Student: A loop glutamate, flanked by a lysine and another glutamate, stands out at this site on collagen alpha-1(XXI), UniProt Q96P44. The binder is a nanobody.

Target sequence: GFDILLGLDVNKKVKKRIQLSPKKIKGYEVTSKVDLSELTSNVFPEGLPPSYVFVSTQRFKVKKIWDLWRILTIDGRPQIAVTLNGVDKILLFTTTSVINGSQVVTFANPQVKTLFDEGWHQIRLLVTEQDVTLYIDDQQIENKPLHPVLGILINGQTQIGKYSGKEETVQFDVQKLRIYCDP

Starting nanobody: EVQLVESGGGVVQPGGSLRLSCAASGFTFSDYALYWYRQAAGIERELIASIYSGGSTNYVDSVKGRFTISRDNSENTMYLQMNSLRAEDTGLYYCARVEYTYTSGTYTYFDYWGQGTLVTVSS

In silico complex, binder last:
Amino acid sequence: GFDILLGLDVNKKVKKRIQLSPKKIKGYEVTSKVDLSELTSNVFPEGLPPSYVFVSTQRFKVKKIWDLWRILTIDGRPQIAVTLNGVDKILLFTTTSVINGSQVVTFANPQVKTLFDEGWHQIRLLVTEQDVTLYIDDQQIENKPLHPVLGILINGQTQIGKYSGKEETVQFDVQKLRIYCDP
Amino acid sequence: EVQLVESGGGVVQPGGSLRLSCAASGFTFSDYALYWYRQAAGIERELIASIYSGGSTNYVDSVKGRFTISRDNSENTMYLQMNSLRAEDTGLYYCARVEYTYTSGTYTYFDYWGQGTLVTVSS
Repeated sequence: GFDILLGLDVNKKVKKRIQLSPKKIKGYEVTSKVDLSELTSNVFPEGLPPSYVFVSTQRFKVKKIWDLWRILTIDGRPQIAVTLNGVDKILLFTTTSVINGSQVVTFANPQVKTLFDEGWHQIRLLVTEQDVTLYIDDQQIENKPLHPVLGILINGQTQIGKYSGKEETVQFDVQKLRIYCDP
Repeated sequence: EVQLVESGGGVVQPGGSLRLSCAASGFTFSDYALYWYRQAAGIERELIASIYSGGSTNYVDSVKGRFTISRDNSENTMYLQMNSLRAEDTGLYYCARVEYTYTSGTYTYFDYWGQGTLVTVSS
């Protein structure tokens, strides 16, 4: 699989660590002064397949709308995004679409509100050619259909932890942020 | 009010150089990616370069290696250094702030443009 934290050099860019035990450091404390961005061609040189699994483990106090992970076109528009809407306490998944260039899937099941309790949570999105399934803390929450996807353009930026539509970094803690293309 | 004001255009010979500036006001400059577009007569605007708040850049192939985008966040100014200019680089050059927001189940896109500065490459 692909480690997005490694691909964005988080270990070099983020100095503050989350220590889980005296012997293990398992996370990064991301501050607003850090820029977690990289050319998509450096992170995903072959793009993304139509089917993949996104997995992240994070905690945050942010109550605004922010992109945990996004892949932008060269002109700054989202092709892929995992968005945490702290206003409504919902999760949004954005991907490409043959119909309108992009599509947005809204996960508004009441169990999604758990993500916003300021505790550690794992998000898993199982993306297939036909649908996307959200899991929170190993529990399946909801499955939703997708229109057929396009491949991504790799000439823009891949970013983590940004307020939606802006370049401002969100303060949050992260342990894991990975893509699995072939389990 | 968001304002973007381009300057530095002019007439230059093939192989020459120009440096364009984009002065920005009305927003927190460092919070946004900025873009240079150009428009030749009779065709749609095309993106040529982008620069993100941390200084990372993207270029379209036609300008890569010849143009350099940069920004000075302390002066709220973006620049485009254009070297090895060619006749096909002639056009009106715009700086832009392109952003999006999510409301009511969809993205809404906002494009803020300057007035443009004319670059003419002719012998």

How do they meet?

Tutor: That glutamate is target Glu167, numbering each chain sequentially rather than by an antibody scheme. CDR1 and CDR2 lie against it, while CDR3 tyrosines reach target Arg77, Pro78 and nearby strands. All structures and effects on binding here are computed, not measured.

Student: What does A33Y in CDR1 do in round one?

Tutor: It is predicted to diminish binding greatly. Binder Ala33 rests against target Glu167, and with tyrosine the nanobody cannot be placed reliably. The ring probably lacks room.

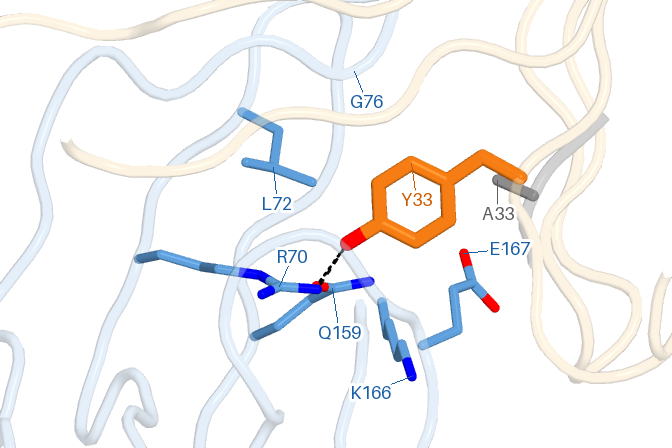
A33Y near target Arg70 and Glu167, with the old side chain gray, the new one orange and target residues blue. Throughout, dashed lines are the polar contacts of just the one model drawn; the text goes by what most predictions agree on, which may be fewer bonds.

Student: And A33R+N58Y?

Tutor: The calculation strongly disfavors the pair. Binder Asn58 in CDR2 originally touches target Ile74 and hydrogen-bonds to the Asn155 backbone. The edited complex is too uncertain to interpret or to divide the blame.

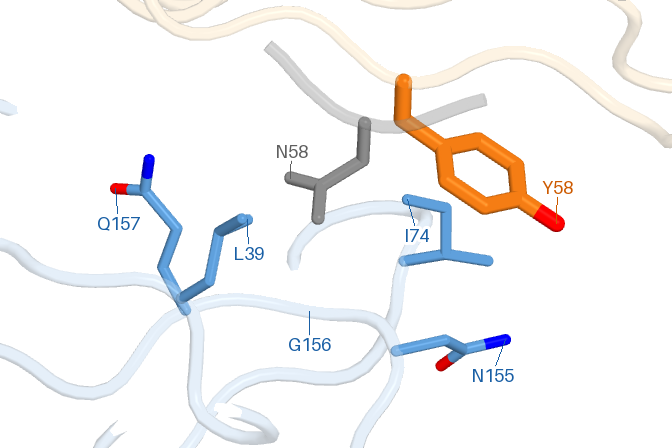
N58Y near target Ile74, Asn155 and Gln157.

Student: What about A33Y+N58Y?

Tutor: Predicted binding again falls steeply, without a trustworthy arrangement. A33Y does that alone, so this says little about binder position 58.

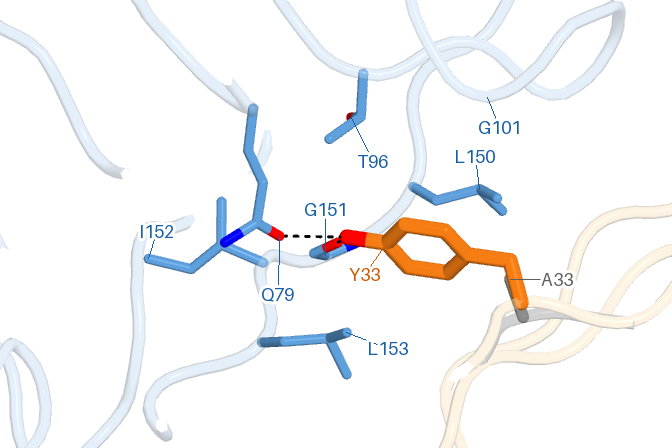
A33Y, with the old binder laid onto the new pose, near target Gln79, Thr96 and Ile152.

Student: And A33R by itself?

Tutor: It is heavily disfavored, so the starting design remains the baseline. The arginine forms a salt bridge with target Glu167 but approaches the positive target Arg70, and binder Asp111 loses its bridge to target Arg77. Bulk and repulsion plausibly outweigh the new pairing.

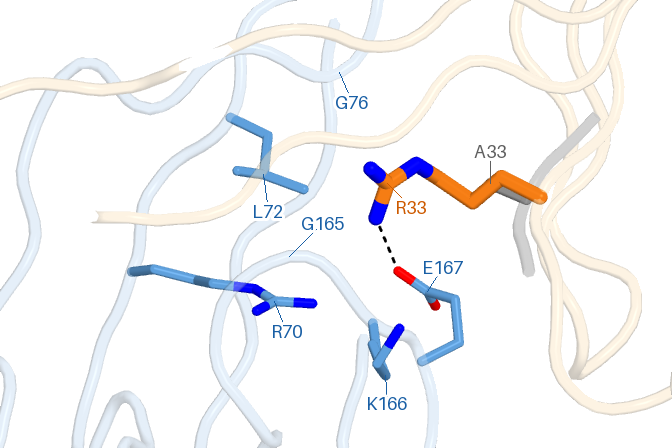
A33R near target Arg70, Lys166 and Glu167.

Student: Round five is Y100Q, in CDR3. How does it fare?

Tutor: It is predicted to diminish binding sharply. Binder Tyr100 hydrogen-bonds to target Asp67 and Arg70 and lies against Pro78, Ser164 and Gly165. Glutamine keeps only the Gly165 contact, suggesting that polarity cannot replace the ring's reach and surface.

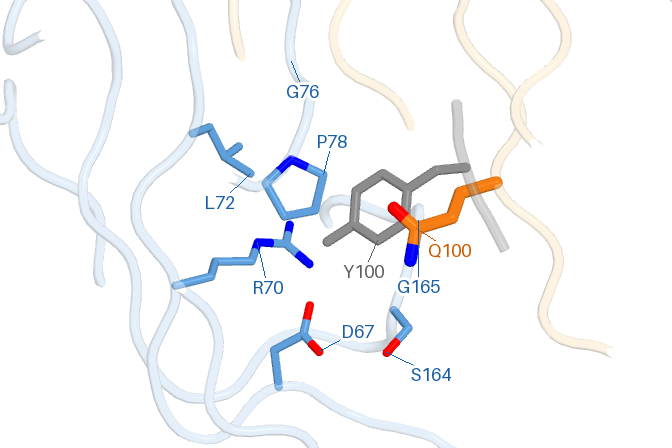
Y100Q near target Asp67, Arg70, Pro78 and Gly165.

Student: What comes of T106S+T108E+Y109T, also in CDR3?

Tutor: The set is predicted to boost binding and becomes the baseline. Binder Tyr109 leans on target Arg77 and Pro78, whereas threonine contacts just Arg77 and adds a hydrogen bond to it. Binder Ser106 grazes target Val104, and position 108 still has no lasting contact. Binder Tyr102 also gains target Thr83 and Ser164, so the loop may settle differently, though no single edit can take the credit.

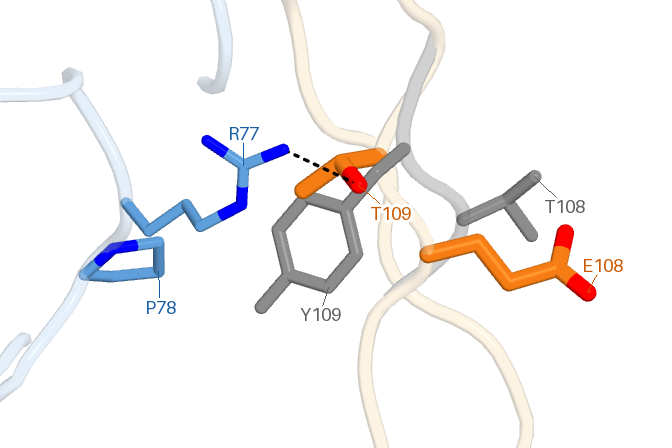
Y109T+T108E with target Arg77 and Pro78.

Student: And T101D+S106T+T109Y?

Tutor: The calculation disfavors this by a wide margin. Restored binder Tyr109 regains target Pro78 but lacks the hydrogen bond to Arg77, and binder Tyr102 loses its new contacts. Binder Asp101 and Thr106 make no steady contact. The reversions may be undoing the gain, but T101D could contribute.

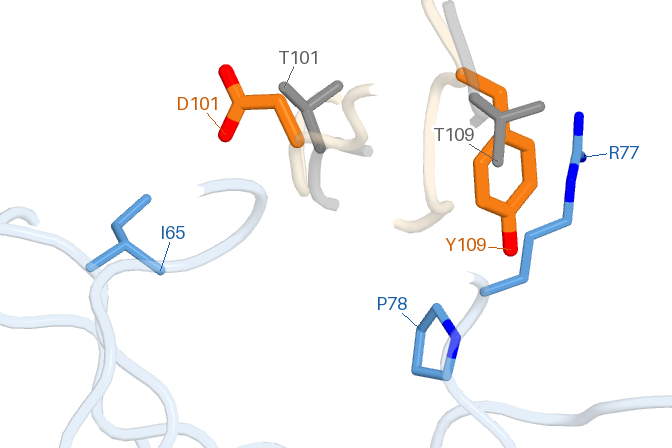
T109Y+T101D with target Ile65, Arg77 and Pro78.

Student: How about T101D+T103V+T109Y?

Tutor: This is predicted to diminish binding, so the baseline stands. The hydrogen bond to target Arg77 disappears again, while binder positions 101 and 103 stay off the target. That fits a preference for threonine at 109, although T101D clouds both rounds.

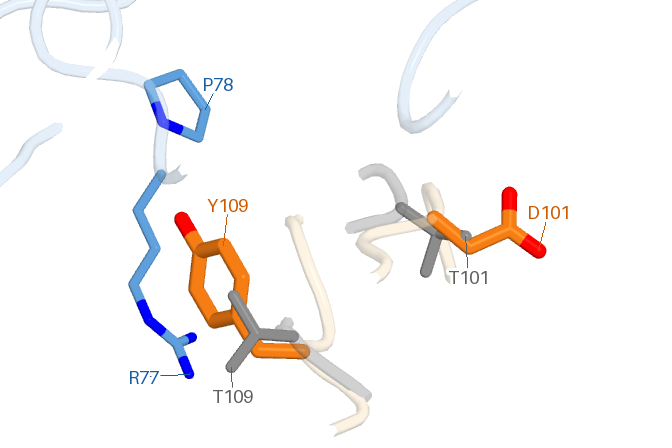
T109Y+T101D with target Arg77 and Pro78.

Student: Round nine spans CDR1 and CDR2. What does D31S+A33S+S50A do?

Tutor: It is favored by the calculation and carried forward. Binder Ser33 hydrogen-bonds to target Glu167 through both side chain and backbone, where alanine merely touches it. D31S gives up a backbone bond to Glu167 but removes a negative charge near target Glu168, which binder Tyr32 now engages. S50A loses a hydrogen bond to the target Ile74 backbone. Small, neutral donors seem to suit the glutamate pair, though the edits are not separated.

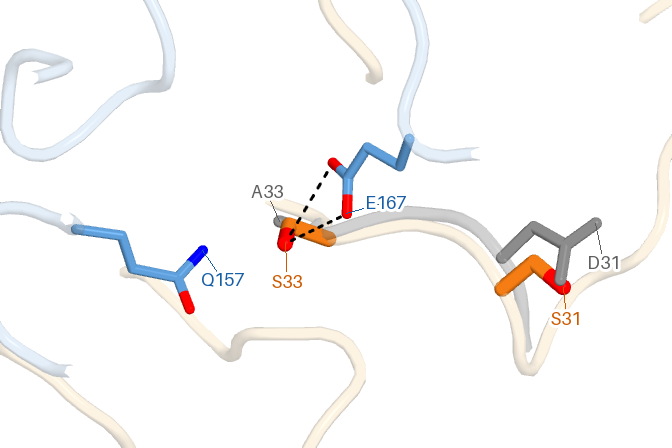
D31S+A33S, with the old binder laid onto the new pose, near target Gln157 and Glu167.

Student: What about S56T+Y112V?

Tutor: Predicted binding is essentially unchanged, and neither edit is kept. At CDR2 position 56, threonine touches target Leu39 as serine does. CDR3 position 112 makes no stable contact either way.

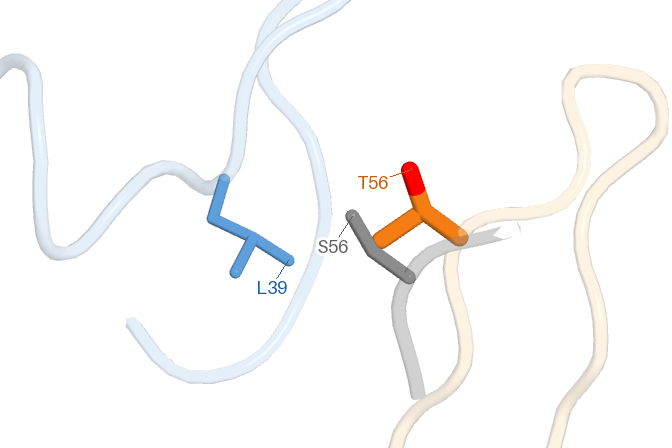
S56T beside target Leu39.

Student: And S56H+V98K?

Tutor: Together they are predicted to boost binding, giving a new baseline. Binder His56 keeps target Leu39 and adds a hydrogen bond to Glu38. In CDR3, Val98 touches target Arg77, whereas lysine forms a salt bridge with target Asp75, despite Arg77's like charge nearby. Both longer side chains reach a carboxylate, and either or both may explain the gain.

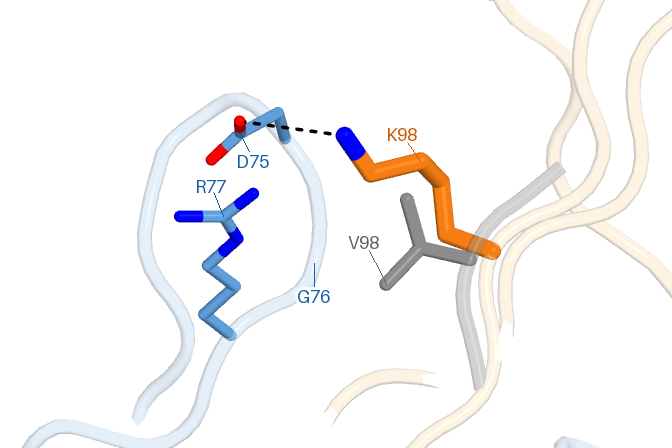
V98K near target Asp75, Gly76 and Arg77.

Student: What does Y112S do?

Tutor: The calculation is about neutral, so the baseline stays. Neither side chain holds a contact with the target, which probably explains why this binder position tolerates change.

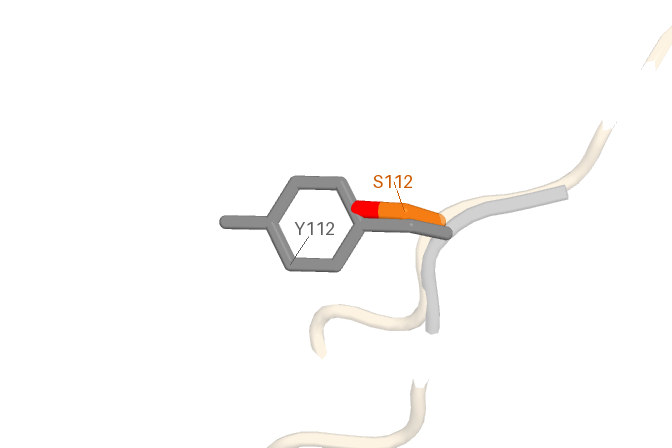
Y112S, with no target residue close enough to draw.

Student: And A50I+Y102F?

Tutor: Expected binding stays about level, and the pair is dropped. Binder Ile50 meets target Ile74 more fully than alanine does. Binder Phe102 loses the hydrogen bond to target Thr83 but still lies against Thr83, Leu92, Val104 and Ser164, adding Thr94. The ring may matter more than its hydroxyl, unless the edits offset each other.

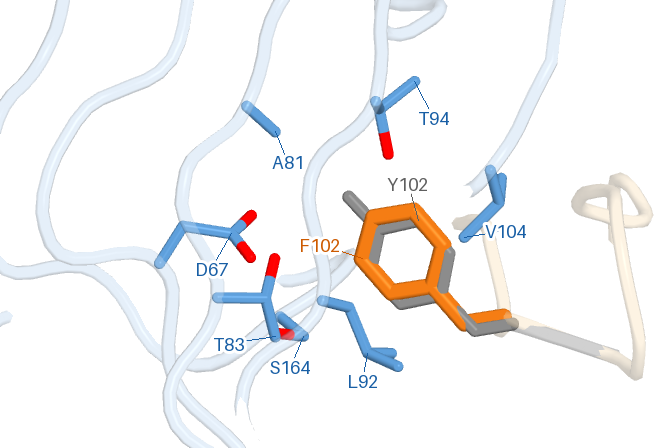
Y102F among target Thr83, Leu92, Thr94 and Val104.

Student: How does N58Y fare alone?

Tutor: It is predicted to boost binding slightly and joins the baseline. Tyrosine keeps the contact with target Ile74 and gives up the bond to the Asn155 backbone. A ring may cover isoleucine better, though the contacts do not settle that. The earlier losses involving N58Y now look attributable to binder position 33, allowing for the different background.

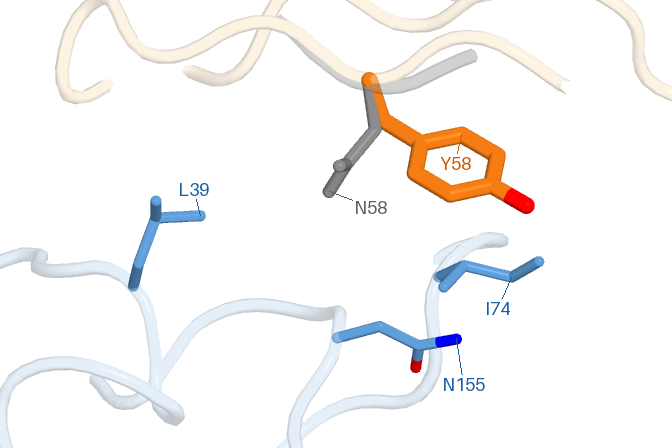
N58Y near target Leu39, Ile74 and Asn155.

Student: What about S31Y+Y102S+Y107D?

Tutor: That combination is strongly disfavored and is not kept. Binder Ser102 hydrogen-bonds to target Ser164 but abandons Thr83, Leu92 and Val104. Binder Tyr107 rests on target Arg77 and Pro78, while aspartate only brushes target Pro78 and Ser102. Binder Tyr31 keeps target Glu168 and adds a bond to the target Ser32 backbone. Losing both CDR3 rings is the likely cost, though neither is isolated.

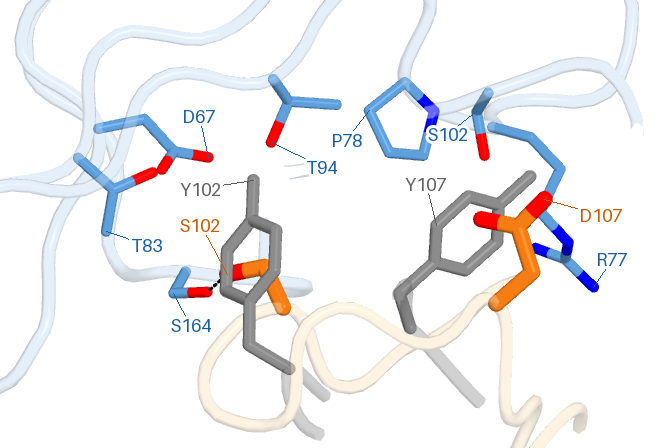
Y102S+Y107D near target Arg77, Pro78, Thr83 and Ser164.

Student: Which design comes out best overall?

Tutor: The one from round fourteen, carrying D31S+A33S+S50A+S56H+N58Y+V98K+T106S+T108E+Y109T. It is predicted to bind far better than the start, with a confidently modelled interface.

Its sequence: EVQLVESGGGVVQPGGSLRLSCAASGFTFSSYSLYWYRQAAGIERELIAAIYSGGHTYYVDSVKGRFTISRDNSENTMYLQMNSLRAEDTGLYYCARKEYTYTSGSYETFDYWGQGTLVTVSS

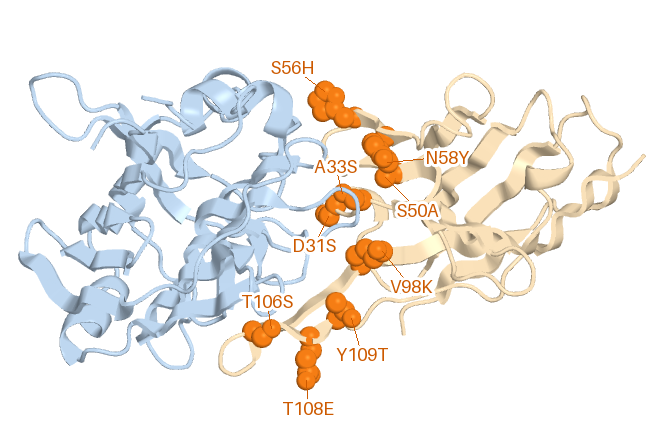
The whole final complex, with the target pale blue, the binder pale orange and side chains that differ from the start as orange spheres.

Student: So what does this target want from a binder?

Tutor: The predictions favor aromatic rings in CDR3. The clearest case is binder Tyr100, against target Asp67, Pro78 and Gly165. Combined edits also support a ring at binder 102 over target Leu92 and Val104, and one at binder 107 against target Arg77 and Pro78.

Around those rings, they favor polar partners for the target's acidic residues: binder Ser33 for Glu167, a neutral binder 31 beside Glu168, binder His56 for Glu38 and binder Lys98 for Asp75. These preferences come from grouped edits, as does that for binder Thr109, which meets target Arg77 alongside the salt bridge from binder Asp111. Binder Tyr58 on target Ile74 adds a little.

They disfavor stripping out the rings at binder 100, 102 and 107, and placing a bulky residue at binder 33, even one whose charge complements the target's glutamate.